# Learning a Binding Surface One Replacement at a Time: The PylC N-Terminal Domain

The target is the PylC N-terminal domain-containing protein from Bacteroidota. Its structures here are computed, as are the binder's, and every verdict on binding comes from a calculated judgement of the interface, not from a laboratory measurement.

Target sequence: MNILITAANSAEAHRLKNQLNTENIILGDYLELPAFMLKSANMIRLPNPISLSYTHEMLTLCLDKEIKKVYALREEELTNLVKAEQLFGEYGIEVVHGS

Starting binder sequence: MEKLTKEEKEEIEKNIKRAADRMIEYAEKHGGFKSAEEEIALKEKIEKQFRIVLEGLPNEDAKEFIGQTASKYIAKAIRKVKKQ

Predicted starting complex, target first:
């Protein structure tokens, strides 16, 4: 069971990872990540929120990576995922609203 | 509104195919479908799930393309799981 935290380029994402203090965290960002971050086994590139298929791309990613909880830290990500919260819930995936 | 390019259609189709495959695999693992009635109900449910997401899109050409593509790949995904 994995947790996705977005906005991996941000200090907020790393603070949340440390706060949760678990082995099951995947960090990611739809913005470009430095090569040294991508060397990490749990760092991934995310779909761009402006994609016309964004919601389904995120659903596919969550199913592929066994992600059951998503912390969408960028407003543009959260806005899109909240609209699909019921859909994700049908697949056992929680979209976490703010803290 | 703007028409989708060939490149945009190809990318969207790839993404929809992967989504349909995963959604059907999930349904097969979590209750499955053993009758023609259950199979039809599952197809309709997943098509509805795609339509709800599409209603938020501003681009009518994209809505039409994605809807047609989803129907195609949901049917294909069901057949693939039945063969396994």

## 1. R22E

Is the R22E variant an improvement over the template, here the starting design, for binding the target? No, it is predicted to be a large step backward, so the starting design remains the template.

R22 sits on the binder's first helix. In the template it rests against L63 and D64 of the target and forms a salt bridge with D64. With glutamate in its place, the prediction no longer settles on a reliable way for the two proteins to dock. The likely reason is charge: arginine's positive group suits the negative D64, while glutamate sets a second negative group near it.

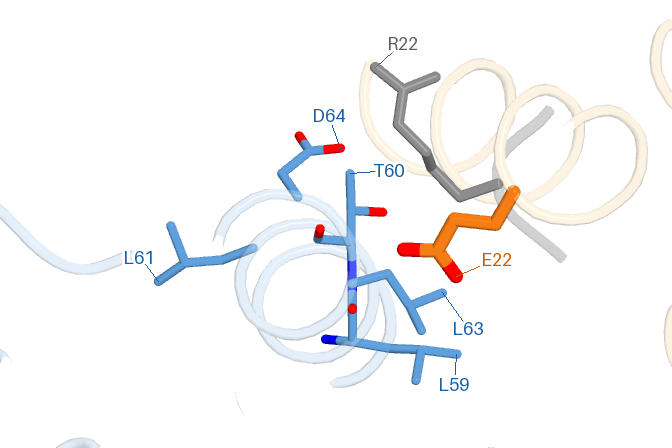
R22E laid onto the template's pose, with the old side chain in gray, the new one in orange and target residues L59, T60, L61, L63 and D64 in blue. Each close-up shows one of several predicted models, with close polar atoms joined by dashes; the text follows the consensus of the predictions, so the two can differ.

## 2. K48E

Suppose K48E were introduced into the binder. What would happen to its binding? It would likely improve, by a plain margin in the prediction, and the K48E design becomes the new template.

Position 48 lies on the binder's second helix. The replacement turns a positive side chain into a negative one, yet neither the lysine nor the glutamate holds a steady contact with the target. The contacts therefore don't explain the gain. It is a useful reminder that a residue can matter to a prediction without touching the partner.

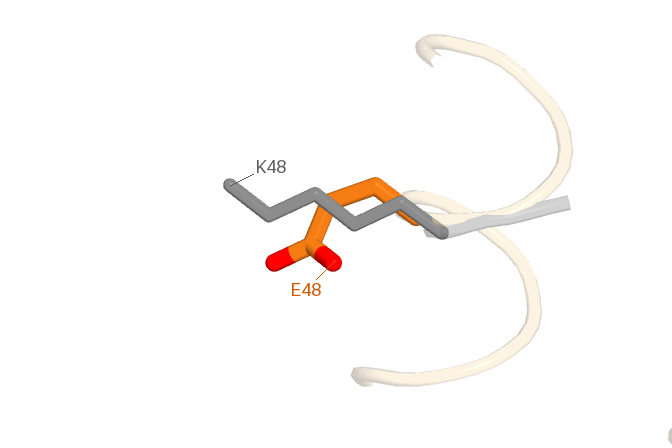
K48E in close-up, with no target residue close enough to be drawn.

## 3. Y26L

When you have a moment, how does the Y26L variant compare with the template in its affinity for the target? It is predicted to fall far short, and the template stays as it was.

Y26 is on the binder's first helix, where its ring lies against Y91 of the target. Leucine is also largely nonpolar, but it is smaller and has no ring, and with it the modelled complex loses any dependable arrangement. Presumably an aromatic side chain is the better partner for the aromatic Y91, and leucine's greasiness alone doesn't make up for its loss.

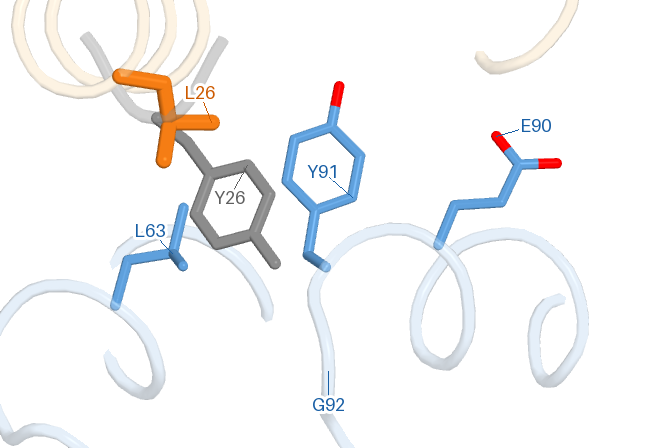
Y26L laid onto the template's pose, near target residues L63, E90, Y91 and G92.

## 4. A62F

In a hypothetical where the template acquires A62F, which direction would binding move? Downward, most likely, and by a large amount in the prediction. The template is kept.

A62 is on the binder's third helix, and its small side chain only grazes L52 of the target. Phenylalanine makes fuller contact with L52. Elsewhere, the binder's L4 also comes to rest on L52, and the side chain of R22 forms a hydrogen bond to the backbone of L63. On paper these are all additions, so the listed contacts don't explain the fall. More touching is not the same as a better predicted interface.

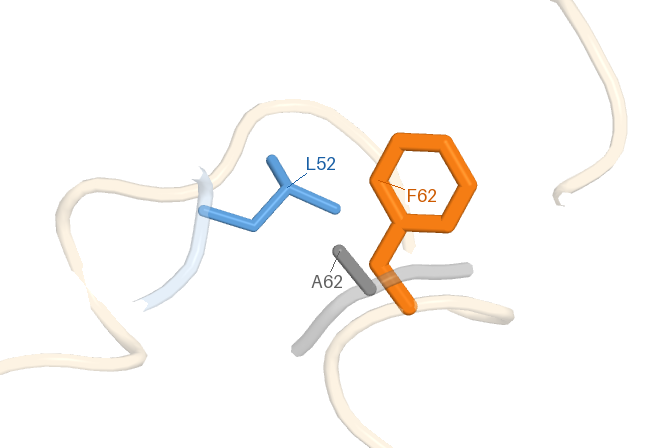
A62F in close-up, beside target residue L52.

## 5. L57F

What's the likely effect of L57F? Likely a loss in binding, of plain size in the prediction, so the template does not change.

L57 belongs to the loop between the binder's second and third helices, and in the template it has only marginal contact with the target's L52. Phenylalanine, larger and aromatic, covers L52 more fully. Nonpolar against nonpolar looks like sensible chemistry, yet the prediction goes the other way, and the contacts give no reason for it.

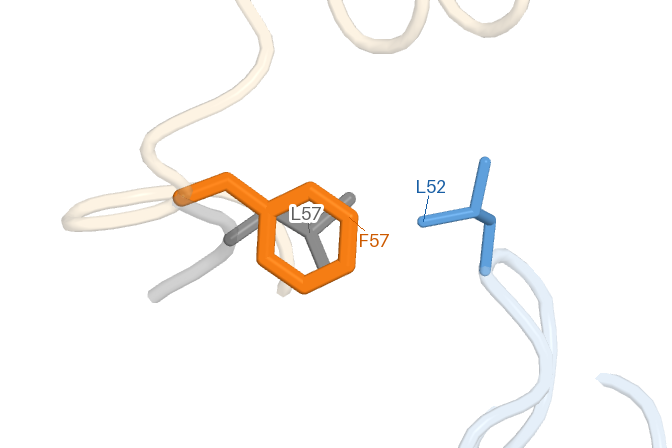
L57F in close-up, beside target residue L52.

## 6. R18M

Is the R18M variant an improvement over the template for binding the target? No, it is predicted to be a large step backward, and the template stands.

R18 is on the binder's first helix, one turn before R22. In the template it lies against T60 of the target and forms a salt bridge with D64. Methionine is long and flexible too, but it is uncharged, and the prediction can't place the altered binder with any confidence. The loss of the positive charge facing D64 is the probable cause.

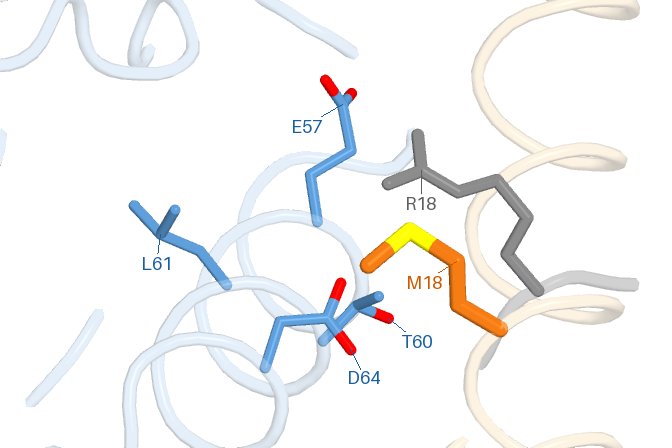
R18M laid onto the template's pose, near target residues E57, T60, L61 and D64.

## 7. N59Q

Suppose N59Q were introduced into the binder. What would happen to its binding? It would probably weaken, and greatly, according to the prediction. The template is retained.

N59 lies in the loop before the binder's third helix and has no lasting contact with the target. Glutamine carries the same amide group on a side chain one carbon longer, about as mild a replacement as there is. Even so, the docked arrangement becomes unreliable. Nothing in the template's contacts accounts for this.

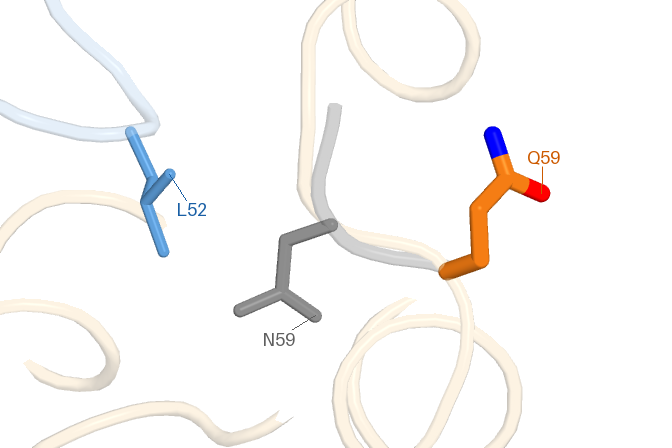
N59Q laid onto the template's pose, near target residue L52.

## 8. R22Q

When you have a moment, how does the R22Q variant compare with the template in its affinity for the target? It is predicted to fall far short of it, and the template carries on unchanged.

This is the first-helix position that contacts L63 and D64 and pairs with D64 through a salt bridge. Glutamine is polar but neutral, so unlike glutamate it brings no repulsion. Still, no trustworthy pose emerges. Together with R22E, this suggests that avoiding a negative charge is not enough here, and that the positive charge itself is useful.

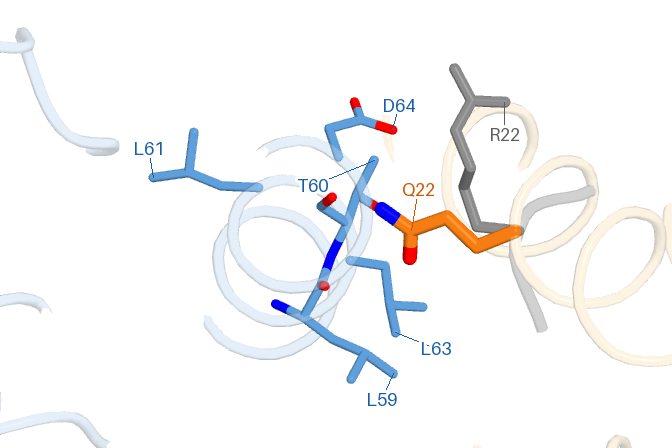
R22Q laid onto the template's pose, near target residues L59, T60, L61, L63 and D64.

## 9. N15Y

In a hypothetical where the template acquires N15Y, which direction would binding move? Downward, most likely, with a large predicted drop. The template remains in place.

N15 is on the binder's first helix, hydrogen-bonded to S53 and E57 of the target and resting against E57. Tyrosine can form hydrogen bonds through its hydroxyl, but it is much bulkier, and the prediction loses its firm docking. A compact polar side chain probably fits this spot better than a large ring.

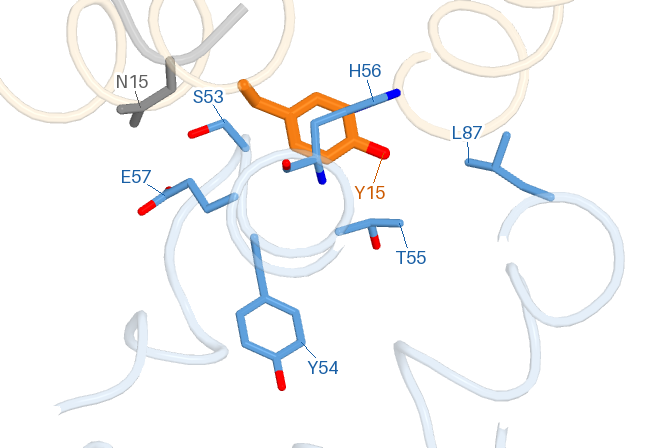
N15Y laid onto the template's pose, near target residues S53, Y54, T55, H56, E57 and L87.

## 10. N15T

What's the likely effect of N15T? Likely a loss in binding, again a large one by prediction, and the template is not replaced.

Threonine is small and polar, so it avoids the bulk of tyrosine at the position that bonds to S53 and E57. The binder's predicted placement nevertheless becomes uncertain. Since threonine and tyrosine both offer a hydroxyl and both fail to hold the pose, the amide of asparagine may be what serves S53 and E57 together.

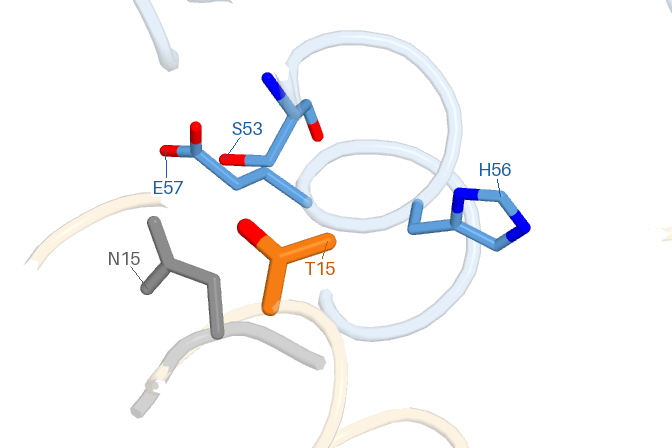
N15T laid onto the template's pose, near target residues S53, H56 and E57.

## 11. K45L

Is the K45L variant an improvement over the template for binding the target? No, the prediction makes it a step backward, and a large one. The template holds.

K45 is on the binder's second helix and makes only slight contact with E90 of the target. Leucine removes its positive charge and offers a nonpolar side chain instead, after which the modelled partners have no clear arrangement. A plausible reading is that lysine's charge suits the acidic E90 even without close contact.

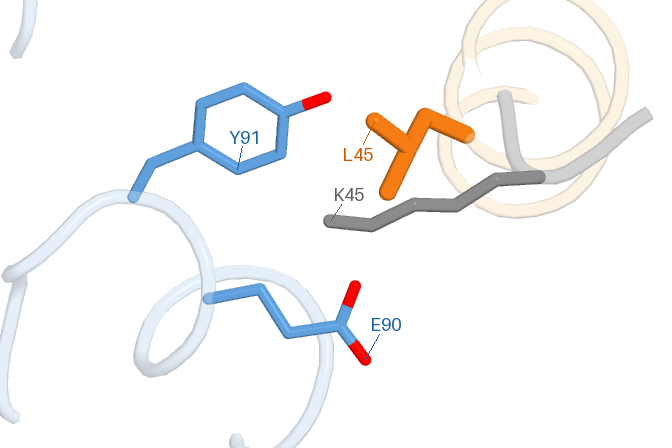
K45L laid onto the template's pose, near target residues E90 and Y91.

## 12. R18Q

Suppose R18Q were introduced into the binder. What would happen to its binding? It would probably weaken, with a large predicted loss, so the template goes forward as before.

At this position, arginine touches T60 and forms a salt bridge with D64. Glutamine keeps some polarity but has no charge, and confidence in the pose disappears. Methionine at 18 gave the same result, so what the two replacements share, the missing positive charge, is the likeliest explanation.

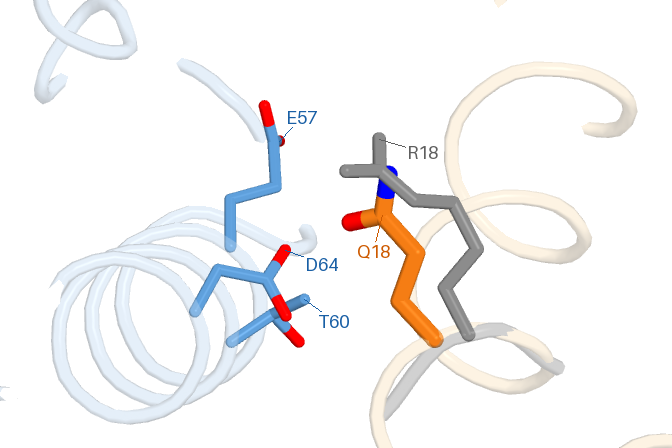
R18Q laid onto the template's pose, near target residues E57, T60 and D64.

## 13. Q49H

When you have a moment, how does the Q49H variant compare with the template in its affinity for the target? It is predicted to outperform it by a plain margin, and the design carrying K48E and Q49H becomes the template.

Q49, on the binder's second helix, touches L87 and Y91 of the target and hydrogen-bonds to E90 and Y91. Histidine gives up those hydrogen bonds and the contact with Y91, but rests against Q86, L87 and E90. Around it, K45 now forms a salt bridge with E90, F50 reaches L87, and the backbone of A19 hydrogen-bonds to T60, while V53 leaves H56. The new K45 pairing of opposite charges may help explain the gain.

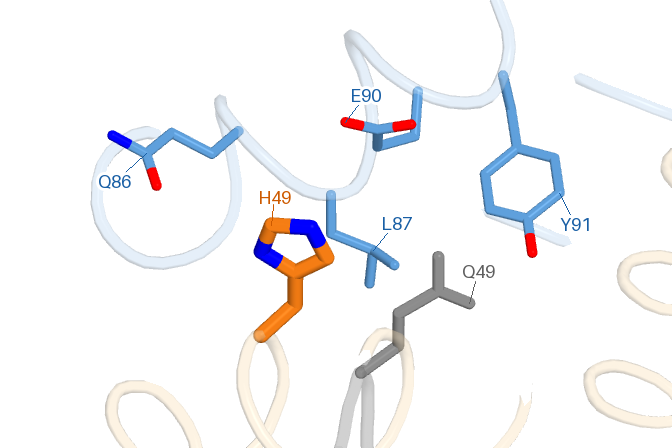
Q49H in close-up, near target residues Q86, L87, E90 and Y91.

## 14. M23R

In a hypothetical where the template acquires M23R, which direction would binding move? Downward, most likely, and far down in the prediction. The template is left alone.

M23, on the binder's first helix, lies against L59 and Y91 of the target. Arginine still reaches both. Nearby, I16 and A19 lose their contacts with H56, and A19's backbone loses its hydrogen bond to T60, though R22 gains T60 and V53 gains H56. A charged side chain is probably a poorer match than methionine for the nonpolar L59.

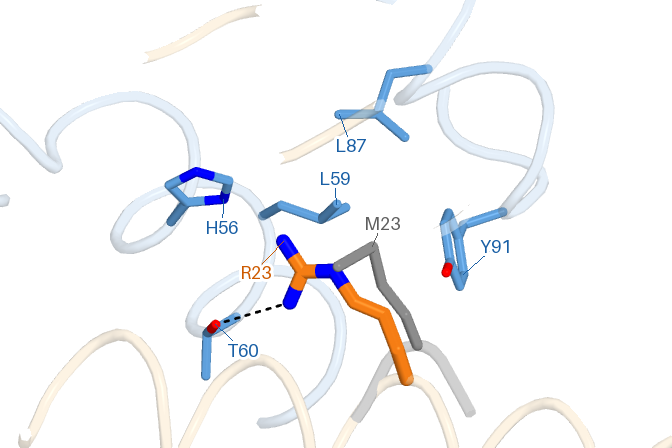
M23R in close-up, near target residues H56, L59, T60, L87 and Y91.

## 15. I12L

What's the likely effect of I12L? Likely a loss in binding, and a large one by prediction. The template stays.

I12 is near the start of the binder's first helix, against L52 of the target. Leucine has the same atoms in a different branching pattern, keeps L52 and adds S53. Size and polarity are essentially unchanged, so the contacts leave the drop unexplained. A conservative replacement is not automatically a safe one.

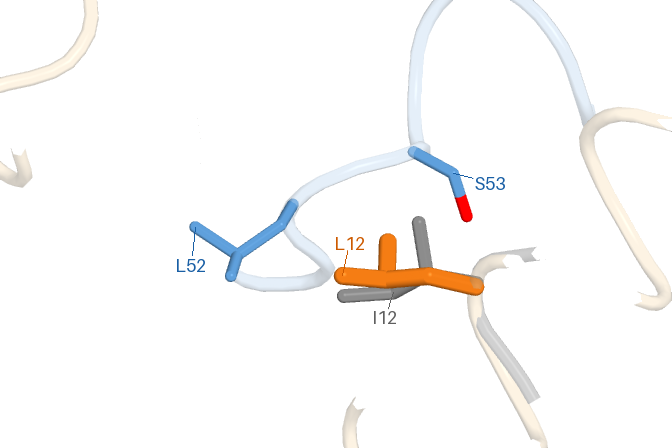
I12L in close-up, near target residues L52 and S53.

## 16. P58E

Is the P58E variant an improvement over the template for binding the target? No, it is predicted to be on par, and the template is not changed.

P58 is in the loop between the binder's second and third helices, where it touches L52 of the target. Glutamate gives up that contact and finds no steady one in exchange. As the prediction hardly moves, proline's contact with L52 is probably not essential.

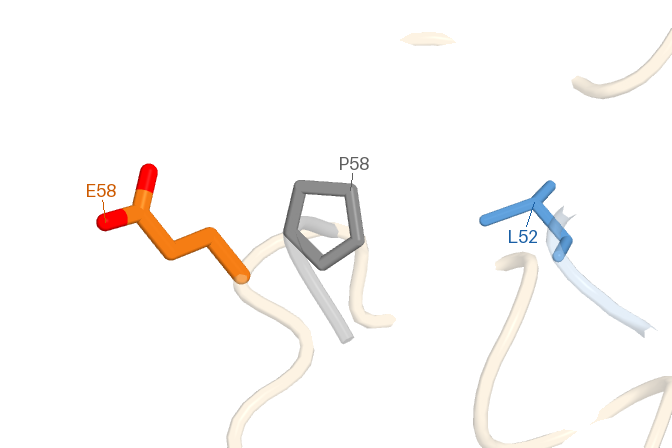
P58E in close-up, near target residue L52.

## 17. E44R

Suppose E44R were introduced into the binder. What would happen to its binding? Probably little change at all, by prediction, and the template keeps its glutamate.

E44 is on the binder's second helix. Neither it nor the arginine has a lasting contact with the target, so even a full reversal of charge has no obvious partner to act on, which fits the flat result.

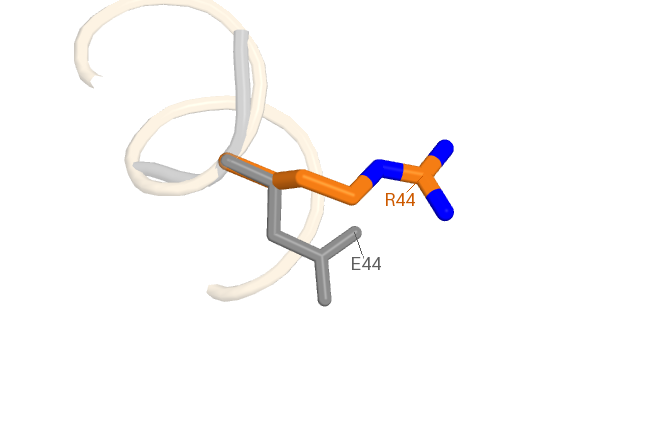
E44R in close-up, with no target residue close enough to be drawn.

## The final design

The best design overall is the one carrying K48E and Q49H. It is predicted to bind far better than the starting design.

Final binder sequence: MEKLTKEEKEEIEKNIKRAADRMIEYAEKHGGFKSAEEEIALKEKIEEHFRIVLEGLPNEDAKEFIGQTASKYIAKAIRKVKKQ

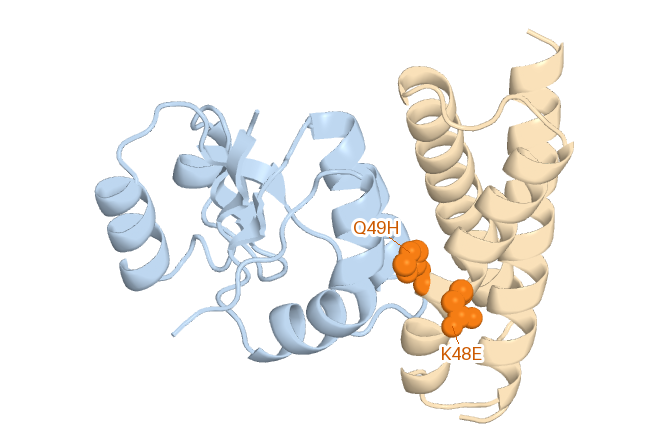
The whole final complex, with the target in pale blue, the binder in pale orange and the side chains that differ from the start shown as orange spheres.

## What this target wants from a binder

The predictions favor a first helix that carries much of the interface. Facing D64, they favor positive side chains: arginine at 22, where both a negative and a neutral replacement fare badly, and arginine at 18, where two neutral ones do. Facing S53 and E57, they favor asparagine at 15 over threonine or tyrosine. Near L59 and Y91, they favor nonpolar methionine at 23 over arginine, and aromatic tyrosine at 26 over leucine. Against L52, they favor isoleucine at 12 over leucine, for reasons the contacts don't show.

On the second helix, lysine at 45 suits the acidic E90, and histidine at 49 is preferred to glutamine beside Q86, L87 and E90. F50 and V53 also line this side of the interface, but no replacement tests them.

The predictions advise against removing positive charge near D64 or E90, and against adding bulk over L52 at 57 or 62, even where it adds contact. Position 58 seems tolerant of glutamate, and 44 of arginine. Distance from the target is no guarantee of freedom, though: glutamate at 48 is favored and glutamine at 59 disfavored, and the contacts explain neither.